# Mutating a minibinder against methylated-DNA–protein-cysteine methyltransferase

The target was a bacterial methylated-DNA–protein-cysteine methyltransferase.

Target sequence: MLSECTMASPVGELTLVASGHGLRAVLWADERVGRVTLPERRNDPAHDVLAETVRQLSEYFAGKRRVFDLPLEPVGTDFQRAVWTGLNAIPYGETRSYAALATAIGRPGASRAVGAANGRNPLSIVVPCHRVIGANGTLTGFAGGLAVKQWLLAHERGEPTLALA

Starting minibinder: MSAKEKLRKMYELLAAKSPEAGERYLAVLDGLSDEELELFAKIASNPKYIDRNVEMFEKVSAEEIVKMLKKIFELLKQ

In silico complex, binder last:
């Protein structure tokens, strides 16, 4: 049994999911079925990890936090976890190409597989899947939608943003 | 609630907090087509973010906000 809660955000309502070991998911309002598979969850906004995640995400959206300090429990294959770990090395306000991320995790030439793993990131925003873009600067795709991806990138560059919700 | 009502409600919230933001908001509306106004009403309706919206409409020109909105609308269509 996992704990969950929701929070409002400038990019829509977010659903947060945690176990006794850490944060398991940050989900978009319009989640694609099957993108992130989770056990049963109960509403439990007082769960310590969830309350702390709400606080840190609120600080992030207010422009007052650039790095998350949360216990994370991303469940996936060894390859997926390697990609997600590689995402965490991309600094706030920076981007990398899919090819550069593949090289950084020791898998040069695996750009398509990296893109697929990036799209299955269970911990949106906290593990910064939005920071990976096409080599020519195109946004290419995003589980939360391209408007949200652009919003997050503009926010991190210190550019003005308008709430999308 | 209709798009027209949502847009009027947002104006009232903005202008109550900042007459300058209210004036800039009206100038932005003048820069949008009817289709774009329908889209704008869908994304700019949450009063929880009024302070963010006030800051935007106080600090950024109407022309720049219109350009930003048109980009957002393009991305939402994808």
């Amino acid at each position: 049994m996992l704990s969950e809660c929701t929070m409002a955000s400038p990019v829509g309502e977010l659903t947060l999911v945690a176990s006794g070991h850490g944060l398991r998911a940050v989900l978009w309002a319009d989640e694609r079925v099957g993108r992130v598979t989770l056990p049963e969850r109960r509403n439990d906004p007082a769960h310590d990890v969830l309350a702390e995640t709400v606080r840190q995400l609120s600080e992030y959206f207010a422009g007052k936090r650039r790095v998350f300090d949360l216990p994370l429990e991303p469940v996936g294959t060894d390859f997926q976890r390697a990609v997600w770990t590689g995402l965490n090395a991309i600094p706030y306000g920076e981007t990398r190409s899919y090819a550069a991320l593949a090289t950084a995790i020791g898998r040069p030439g695996a750009s398509r597989a990296v893109g697929a793993a990036n799209g299955r990131n269970p911990l949106s925003i906290v593990v910064p899947c939005h920071r990976v873009i096409g080599a020519n600067g195109t946004l290419t795709g995003f589980a939360g939608g391209l408007a949200v991806k652009q919003w997050l990138l503009a926010h991190e560059r210190g550019e003005p943003t308008l709430a999308l919700a | 609630m209709s798009a027209k009502e949502k847009l009027r409600k947002m104006y009232e919230l903005l202008a109550a907090k900042s007459p300058e933001a209210g004036e800039r908001y009206l100038a932005v509306l003048d820069g949008l087509s009817d289709e774009e106004l329908e889209l704008f009403a869908k994304i700019a309706s949450n009063p929880k973010y009024i302070d963010r919206n006030v800051e935007m409409f106080e600090k950024v020109s109407a022309e720049e906000i219109v350009k930003m909105l048109k980009k957002i609308f393009e991305l939402l269509k994808q």

All structures and binding outcomes described here were computed, and none was tested by experiment.

## Variant 1

The binder received Met56→Leu, Met68→Arg and Leu75→Phe. Met56 had rested on target Pro160, Thr161 and Leu162, Met68 on Leu162, and Leu75 on the target's helical Leu146, Ala147 and Gln150.

Predicted affinity fell sharply, and the starting design remained the running best. Leu56 lost Thr161, Phe75 kept the leucine's partners, and binder Gln78 left Leu146. Arg68 exchanged nonpolar packing for a hydrogen bond to the Pro160 backbone, possibly a poor trade.

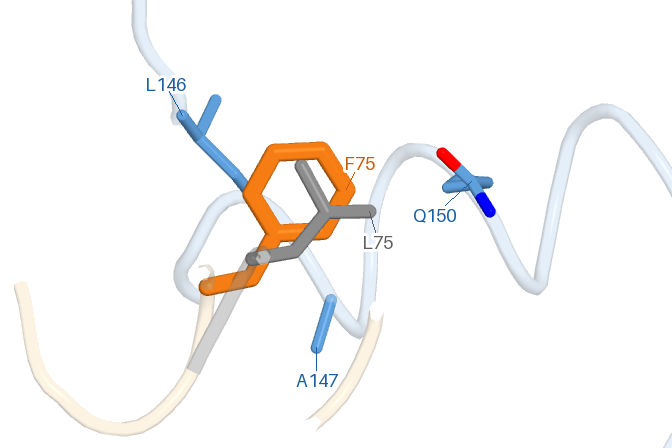
Leu75→Phe beside target Leu146, Ala147 and Gln150, with the old side chain gray, the new one orange and target residues blue. Each close-up shows one of several predicted models, with close polar atoms joined by dashes; the text goes by what most predictions agree on, which may be fewer bonds.

## Variant 2

Asn46→Tyr, Lys48→Met, Phe57→Trp and Lys71→Asn changed residues that had touched, respectively, target Ala165, Ala8, Leu162 and, faintly, Gln150.

The set was predicted to be severely damaging and was dropped. No reliable complex emerged, leaving no contacts to explain the loss.

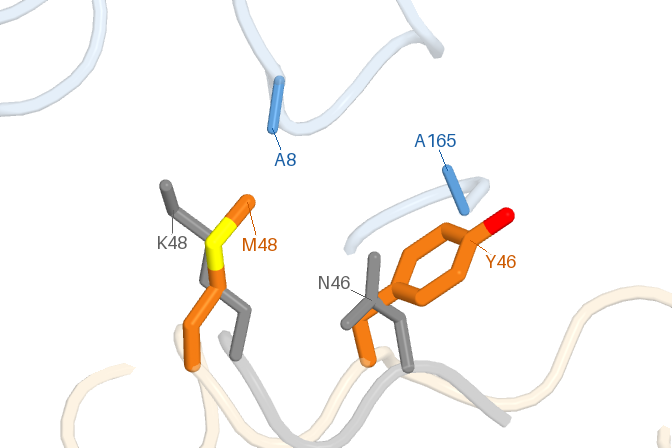
Asn46→Tyr and Lys48→Met, overlaid on the earlier pose near target Ala8 and Ala165.

## Variant 3

Next came Tyr49→Phe, Arg52→Tyr and Leu76→Met. Tyr49 had lain against target Ser9, Pro10 and Ala163, hydrogen-bonding to the Ser9 backbone. Arg52 had contacted target Pro10 and Ala163, with hydrogen bonds to Thr161 and the Phe61 backbone, while Leu76 had met target Ala147.

The mutations were predicted to boost binding, and this variant became the running best. Tyr52 gave up the arginine's hydrogen bonds but took over the bond to Ser9, settling against Ser9, Pro10, Ala163 and Ala165. Phe49 formed a backbone-to-backbone hydrogen bond with target Ala165, and Met76 only grazed Ala147.

Elsewhere, binder Asn53 gained packing and a hydrogen bond at target Ala163, binder Met68 reached Thr161, and binder Val60 left Pro160. Tyrosine may suit position 52 by offering both a ring for nonpolar neighbours and a hydroxyl for polar groups, although its effect was not isolated.

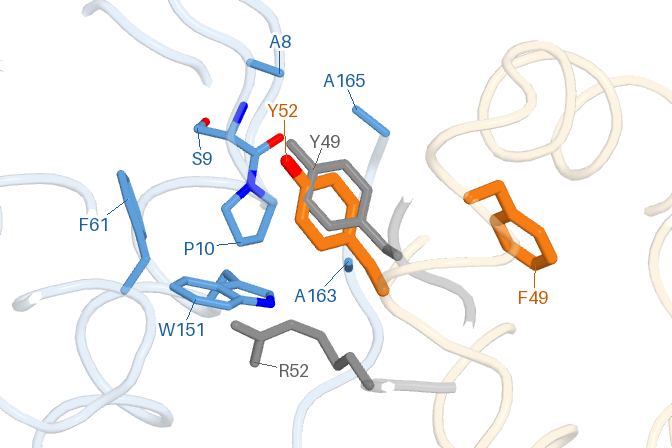
Arg52→Tyr and Tyr49→Phe among target residues including Ser9, Pro10, Phe61, Ala163 and Ala165.

## Variant 4

This variant combined Leu14→Met, Lys48→Glu and Lys59→Arg. Of the old residues, only Lys48 had a steady target partner, Ala8.

The result was a predicted loss, so variant 3 was kept. Glu48 scarcely reached Ala8, binder Phe49 lost its bond to target Ala165, and binder Met56 left target Thr161. The change at position 48 may have unsettled the loop carrying Phe49.

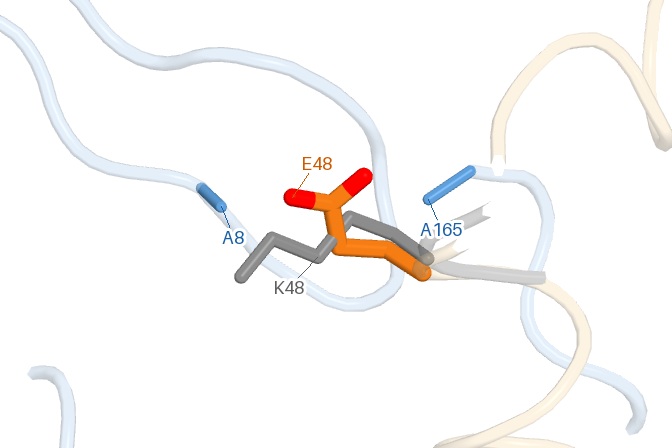
Lys48→Glu with target Ala8 and Ala165.

## Variant 5

Met56→Gly, Phe57→Met and Leu75→Val were made together. Met56 had covered target Pro160 and Thr161, Phe57 had met Leu162, and Leu75 had leaned on Leu146, Ala147 and Gln150.

The combination was predicted to diminish binding greatly, and the binder could not be placed reliably. Smaller side chains probably removed useful nonpolar surface, and glycine may also have weakened its helix.

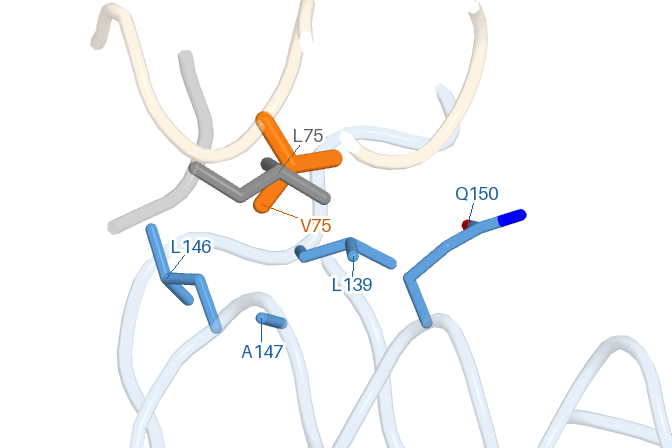
Leu75→Val with target Leu139, Leu146, Ala147 and Gln150.

## Variant 6

The mutations were Phe49→Lys, Tyr52→Arg and Met68→Glu. Phe49 and Tyr52 had hydrogen-bonded to target Ala165 and Ser9, respectively, and Met68 had spanned target Pro160 to Leu162.

A large predicted loss followed, with no dependable bound structure. Charged groups are costly to bury, which may explain their poor fit to this largely nonpolar surface, although the starting design had accommodated Arg52.

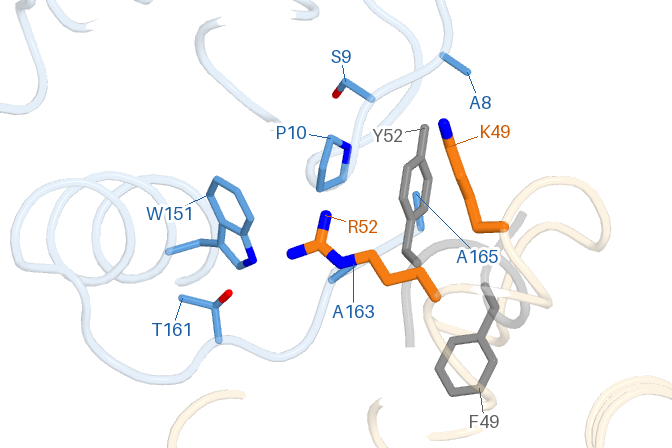
Tyr52→Arg and Phe49→Lys, superimposed on the earlier pose near target Ser9, Pro10, Ala163 and Ala165.

## Variant 7

Tyr52→Ala, Met56→Ile and Met68→Asn replaced the ring lying on target Ser9, Pro10, Ala163 and Ala165, along with the methionines beside target Pro160 and Thr161.

Predicted affinity dropped steeply, and the binding arrangement became uncertain. Alanine can supply neither tyrosine's broad face nor its hydroxyl, and asparagine was probably a poor substitute for methionine's nonpolar reach.

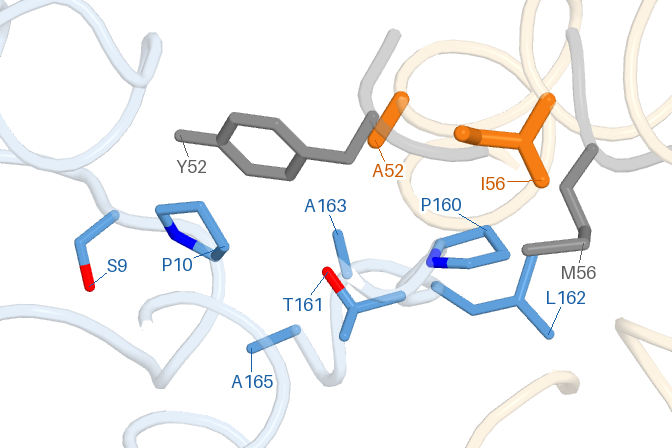
Tyr52→Ala and Met56→Ile near target Ser9, Pro10 and Pro160 through Ala163.

## Variant 8

This variant carried Lys48→Arg, Phe49→Ser, Asn53→Ser and Ile72→Val. On the target, Lys48 had touched Ala8, Phe49 had bonded to Ala165, Asn53 had bonded to the Ala163 backbone, and Ile72 had contacted Leu162 and Leu164.

The mutations were predicted to be highly damaging, and no convincing complex formed. Shorter side chains at positions 53 and 72 may have fallen short of their partners.

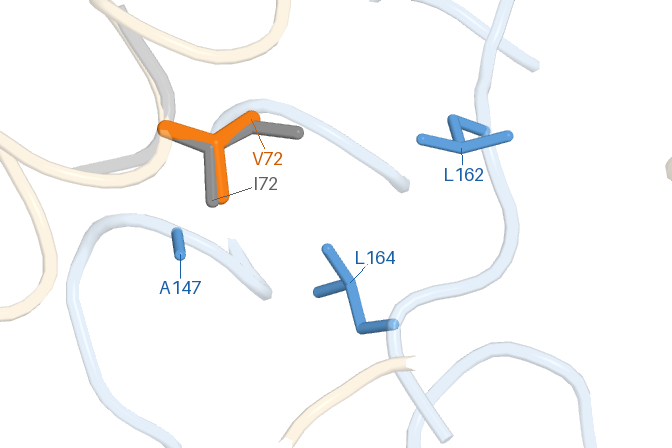
Ile72→Val with target Ala147, Leu162 and Leu164.

## Variant 9

Phe49→Ile, Lys71→Val and Leu75→Ile all introduced β-branched residues. Phe49 had held the backbone of target Ala165, Lys71 had brushed target Gln150, and Leu75 had sat against the helix bearing Gln150.

The predicted loss was large, with no trustworthy placement. Branching close to the backbone may have strained the binder helix at positions 71 and 75.

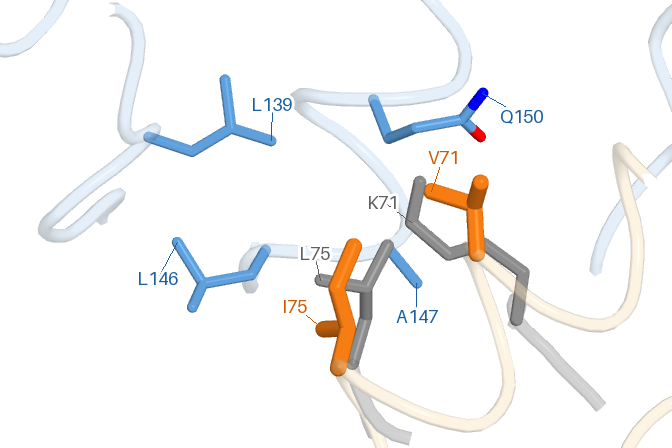
Leu75→Ile and Lys71→Val with target Leu139, Leu146, Ala147 and Gln150.

## Variant 10

Asn46→Glu and Phe49→Tyr altered loop residues next to target Ala165, while Leu75→Arg replaced the leucine facing target Leu146, Ala147 and Gln150.

Predicted affinity fell far below that of the running best, and the model found no settled pose. A charge against nonpolar Leu146 and Ala147 was a plausible contributor.

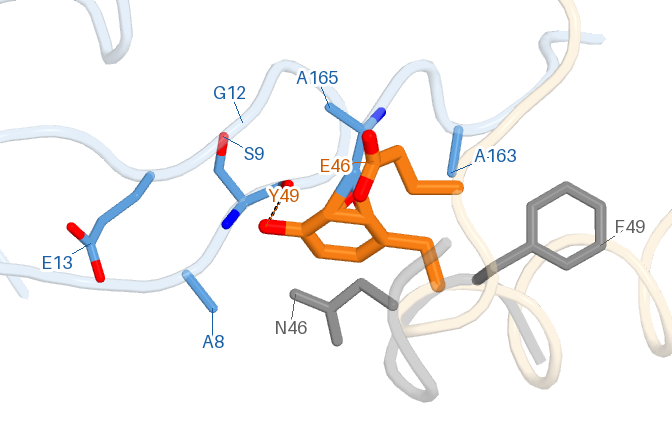
Phe49→Tyr and Asn46→Glu near target Ala8, Ser9, Glu13, Ala163 and Ala165.

## Variant 11

Asn53→Phe, Met68→Trp and Lys71→Asn came next. Asn53 had engaged target Leu162 and Ala163, Met68 had lain along Pro160 to Leu162, and Lys71 had just reached Gln150.

These were predicted to diminish binding severely, leaving the complex unresolved. Phenylalanine cannot reproduce asparagine's hydrogen bond, and both new rings may have crowded target Leu162.

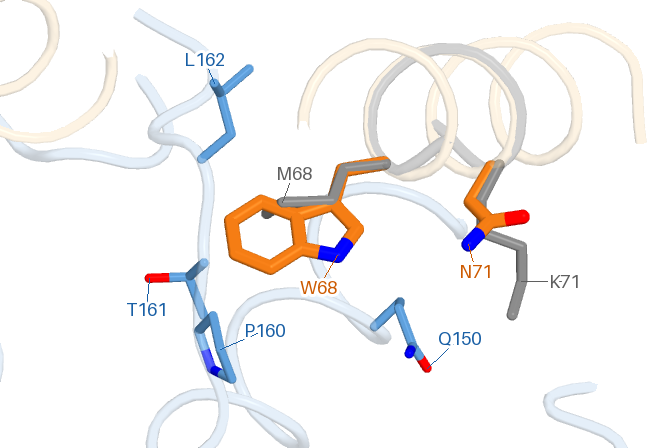
Met68→Trp and Lys71→Asn, mapped onto the earlier pose beside target Gln150, Pro160, Thr161 and Leu162.

## Variant 12

Phe49→Tyr, Phe57→Tyr, Lys71→Phe and Leu75→Arg were combined. The phenylalanines had contacted target Ala165 and Leu162, respectively, while Lys71 and Leu75 had faced the target helix around Gln150.

The outcome was a heavy predicted loss without a credible pose. Tyr49 and Arg75 were shared with variant 10, suggesting a common cause that neither variant isolated.

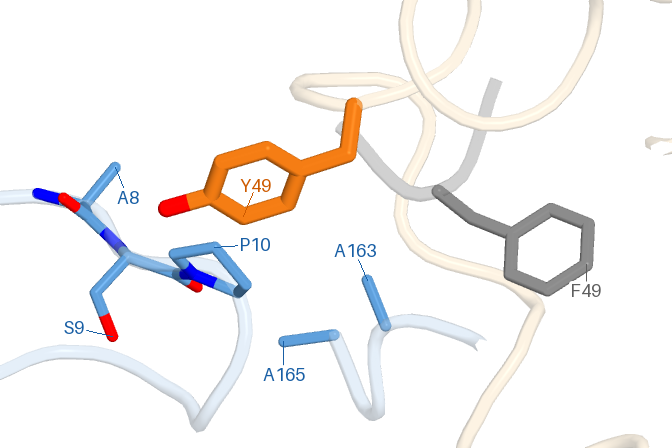
Phe49→Tyr, overlaid on the earlier pose with target Ala8, Ser9, Pro10, Ala163 and Ala165.

## Variant 13

The binder received Lys48→Val, Phe49→Ile, Asn53→Phe and Met56→Glu. The old residues' target partners had included Ala8, Ala165, Ala163 and Pro160, in that order.

Predicted affinity plunged, and contacts could not be assigned reliably. Removing the Asn53 amide and placing a carboxylate near nonpolar groups may both have mattered.

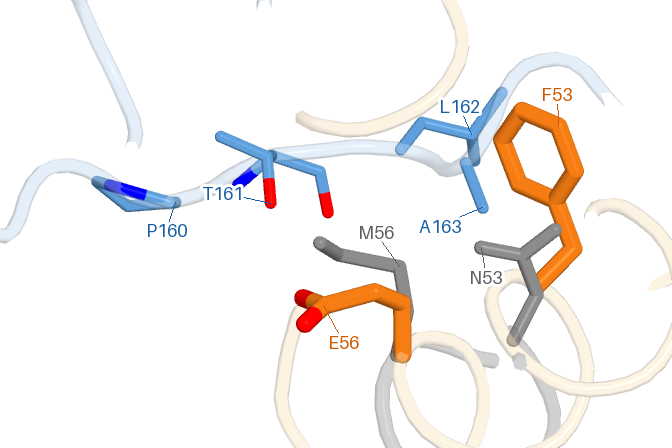
Asn53→Phe and Met56→Glu, superimposed on the earlier pose beside target Pro160 through Ala163.

## Variant 14

Ile65→Leu, Leu75→Met and Met76→Ile exchanged nonpolar residues within one binder helix. Ile65 had skimmed target Leu162, Leu75 had pressed on Leu146, Ala147 and Gln150, and Met76 had grazed Ala147.

The exchanges were predicted to be very damaging, so variant 3 remained the running best. Leu65 packed more fully on Leu162 and positions 75 and 76 kept their partners, but binder Met56 and Phe57 lost target Thr161 and Leu162, respectively. These modest shifts did not readily explain so large a loss.

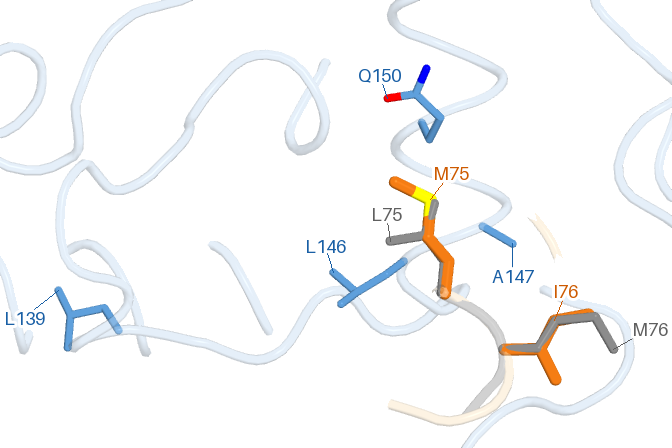
Leu75→Met and Met76→Ile with target Leu139, Leu146, Ala147 and Gln150.

## Variant 15

Ile43→Trp, Asn53→Phe and Met56→Phe introduced aromatic rings. Ile43 had contacted target Leu164, Asn53 had met Leu162 and Ala163, and Met56 had covered Pro160 and Thr161.

A large predicted loss resulted, with no well-defined complex. The space around this target segment may have been too narrow for the added bulk.

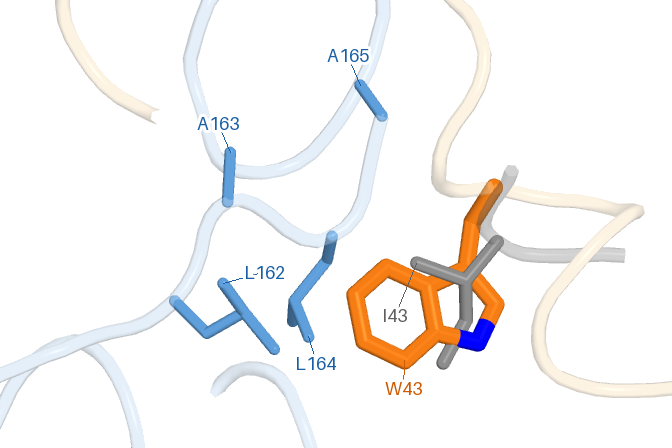
Ile43→Trp with target Leu162 through Ala165.

## Variant 16

This variant combined Leu14→Met, Ala44→Gln, Met56→Val and Lys71→Arg. Leu14 and Ala44 had lacked steady target partners, Met56 had rested on target Pro160 and Thr161, and Lys71 had brushed Gln150.

The set was predicted to be advantageous and became the running best. Val56 packed against target Leu162, Arg71 hydrogen-bonded to Gln150, Gln44 lightly touched Ala163 and Ala165, and Met14 made no lasting contact. The backbone bond to target Ala165 passed from binder Phe49 to Ile43. Phe49 settled on target Ala8 and Ser9, while binder Tyr52 released Ser9.

Arginine's longer reach and valine's compact nonpolar surface may both have helped, but neither mutation was tested alone.

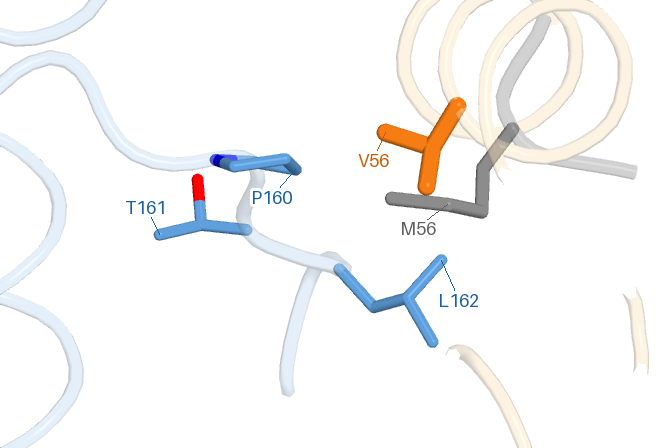
Met56→Val with target Pro160, Thr161 and Leu162.

## What the target favors

Variant 16 was the best design overall, with a confidently modelled interface and a large predicted gain over the start. It carried Leu14→Met, Ala44→Gln, Tyr49→Phe, Arg52→Tyr, Met56→Val, Lys71→Arg and Leu76→Met.

Final minibinder: MSAKEKLRKMYELMAAKSPEAGERYLAVLDGLSDEELELFAKIQSNPKFIDYNVEVFEKVSAEEIVKMLKRIFELMKQ

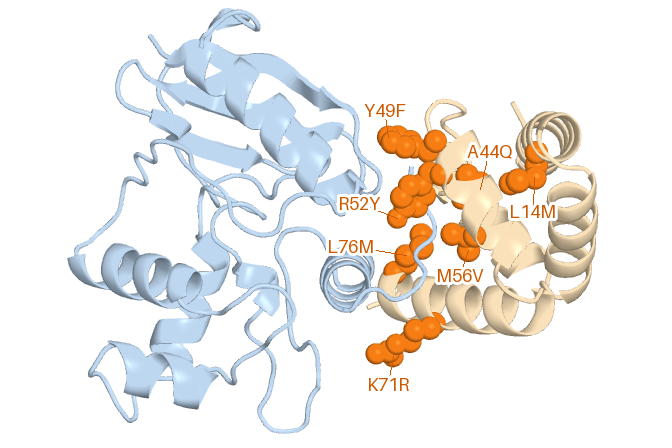
The final complex, with the target pale blue, the binder pale orange and side chains that differ from the start as orange spheres.

The predictions favored a nonpolar cradle for the target's Pro160–Ala165 segment. Binder Val56, Phe57, Met68 and Leu69 surrounded Leu162, while binder Ile43 and Ile72 held Leu164 and Val60 met Pro160. Hydrogen bonds from binder Asn53 and the Ile43 backbone secured the segment's main chain.

Aromatic residues were favored at binder positions 49 and 52. In the final model, Phe49 bridged target Ala8–Pro10 to Ala163 and Ala165, and Tyr52 lay against target Trp151 and Thr161–Ala163, hydrogen-bonding to Thr161. Binder Leu75 covered target Leu139, Leu146, Ala147 and Gln150, with Arg71 providing a long hydrogen-bond donor alongside.

The predictions disfavored every variant that replaced binder Lys48, Asn53, Phe57, Met68 or Leu75, even conservatively. Because mutations always came in groups, these warnings apply to combinations. They argue against adding charge, bulky rings or cavities within the nonpolar cradle, and for keeping a small polar side chain at position 53 and leucine at position 75.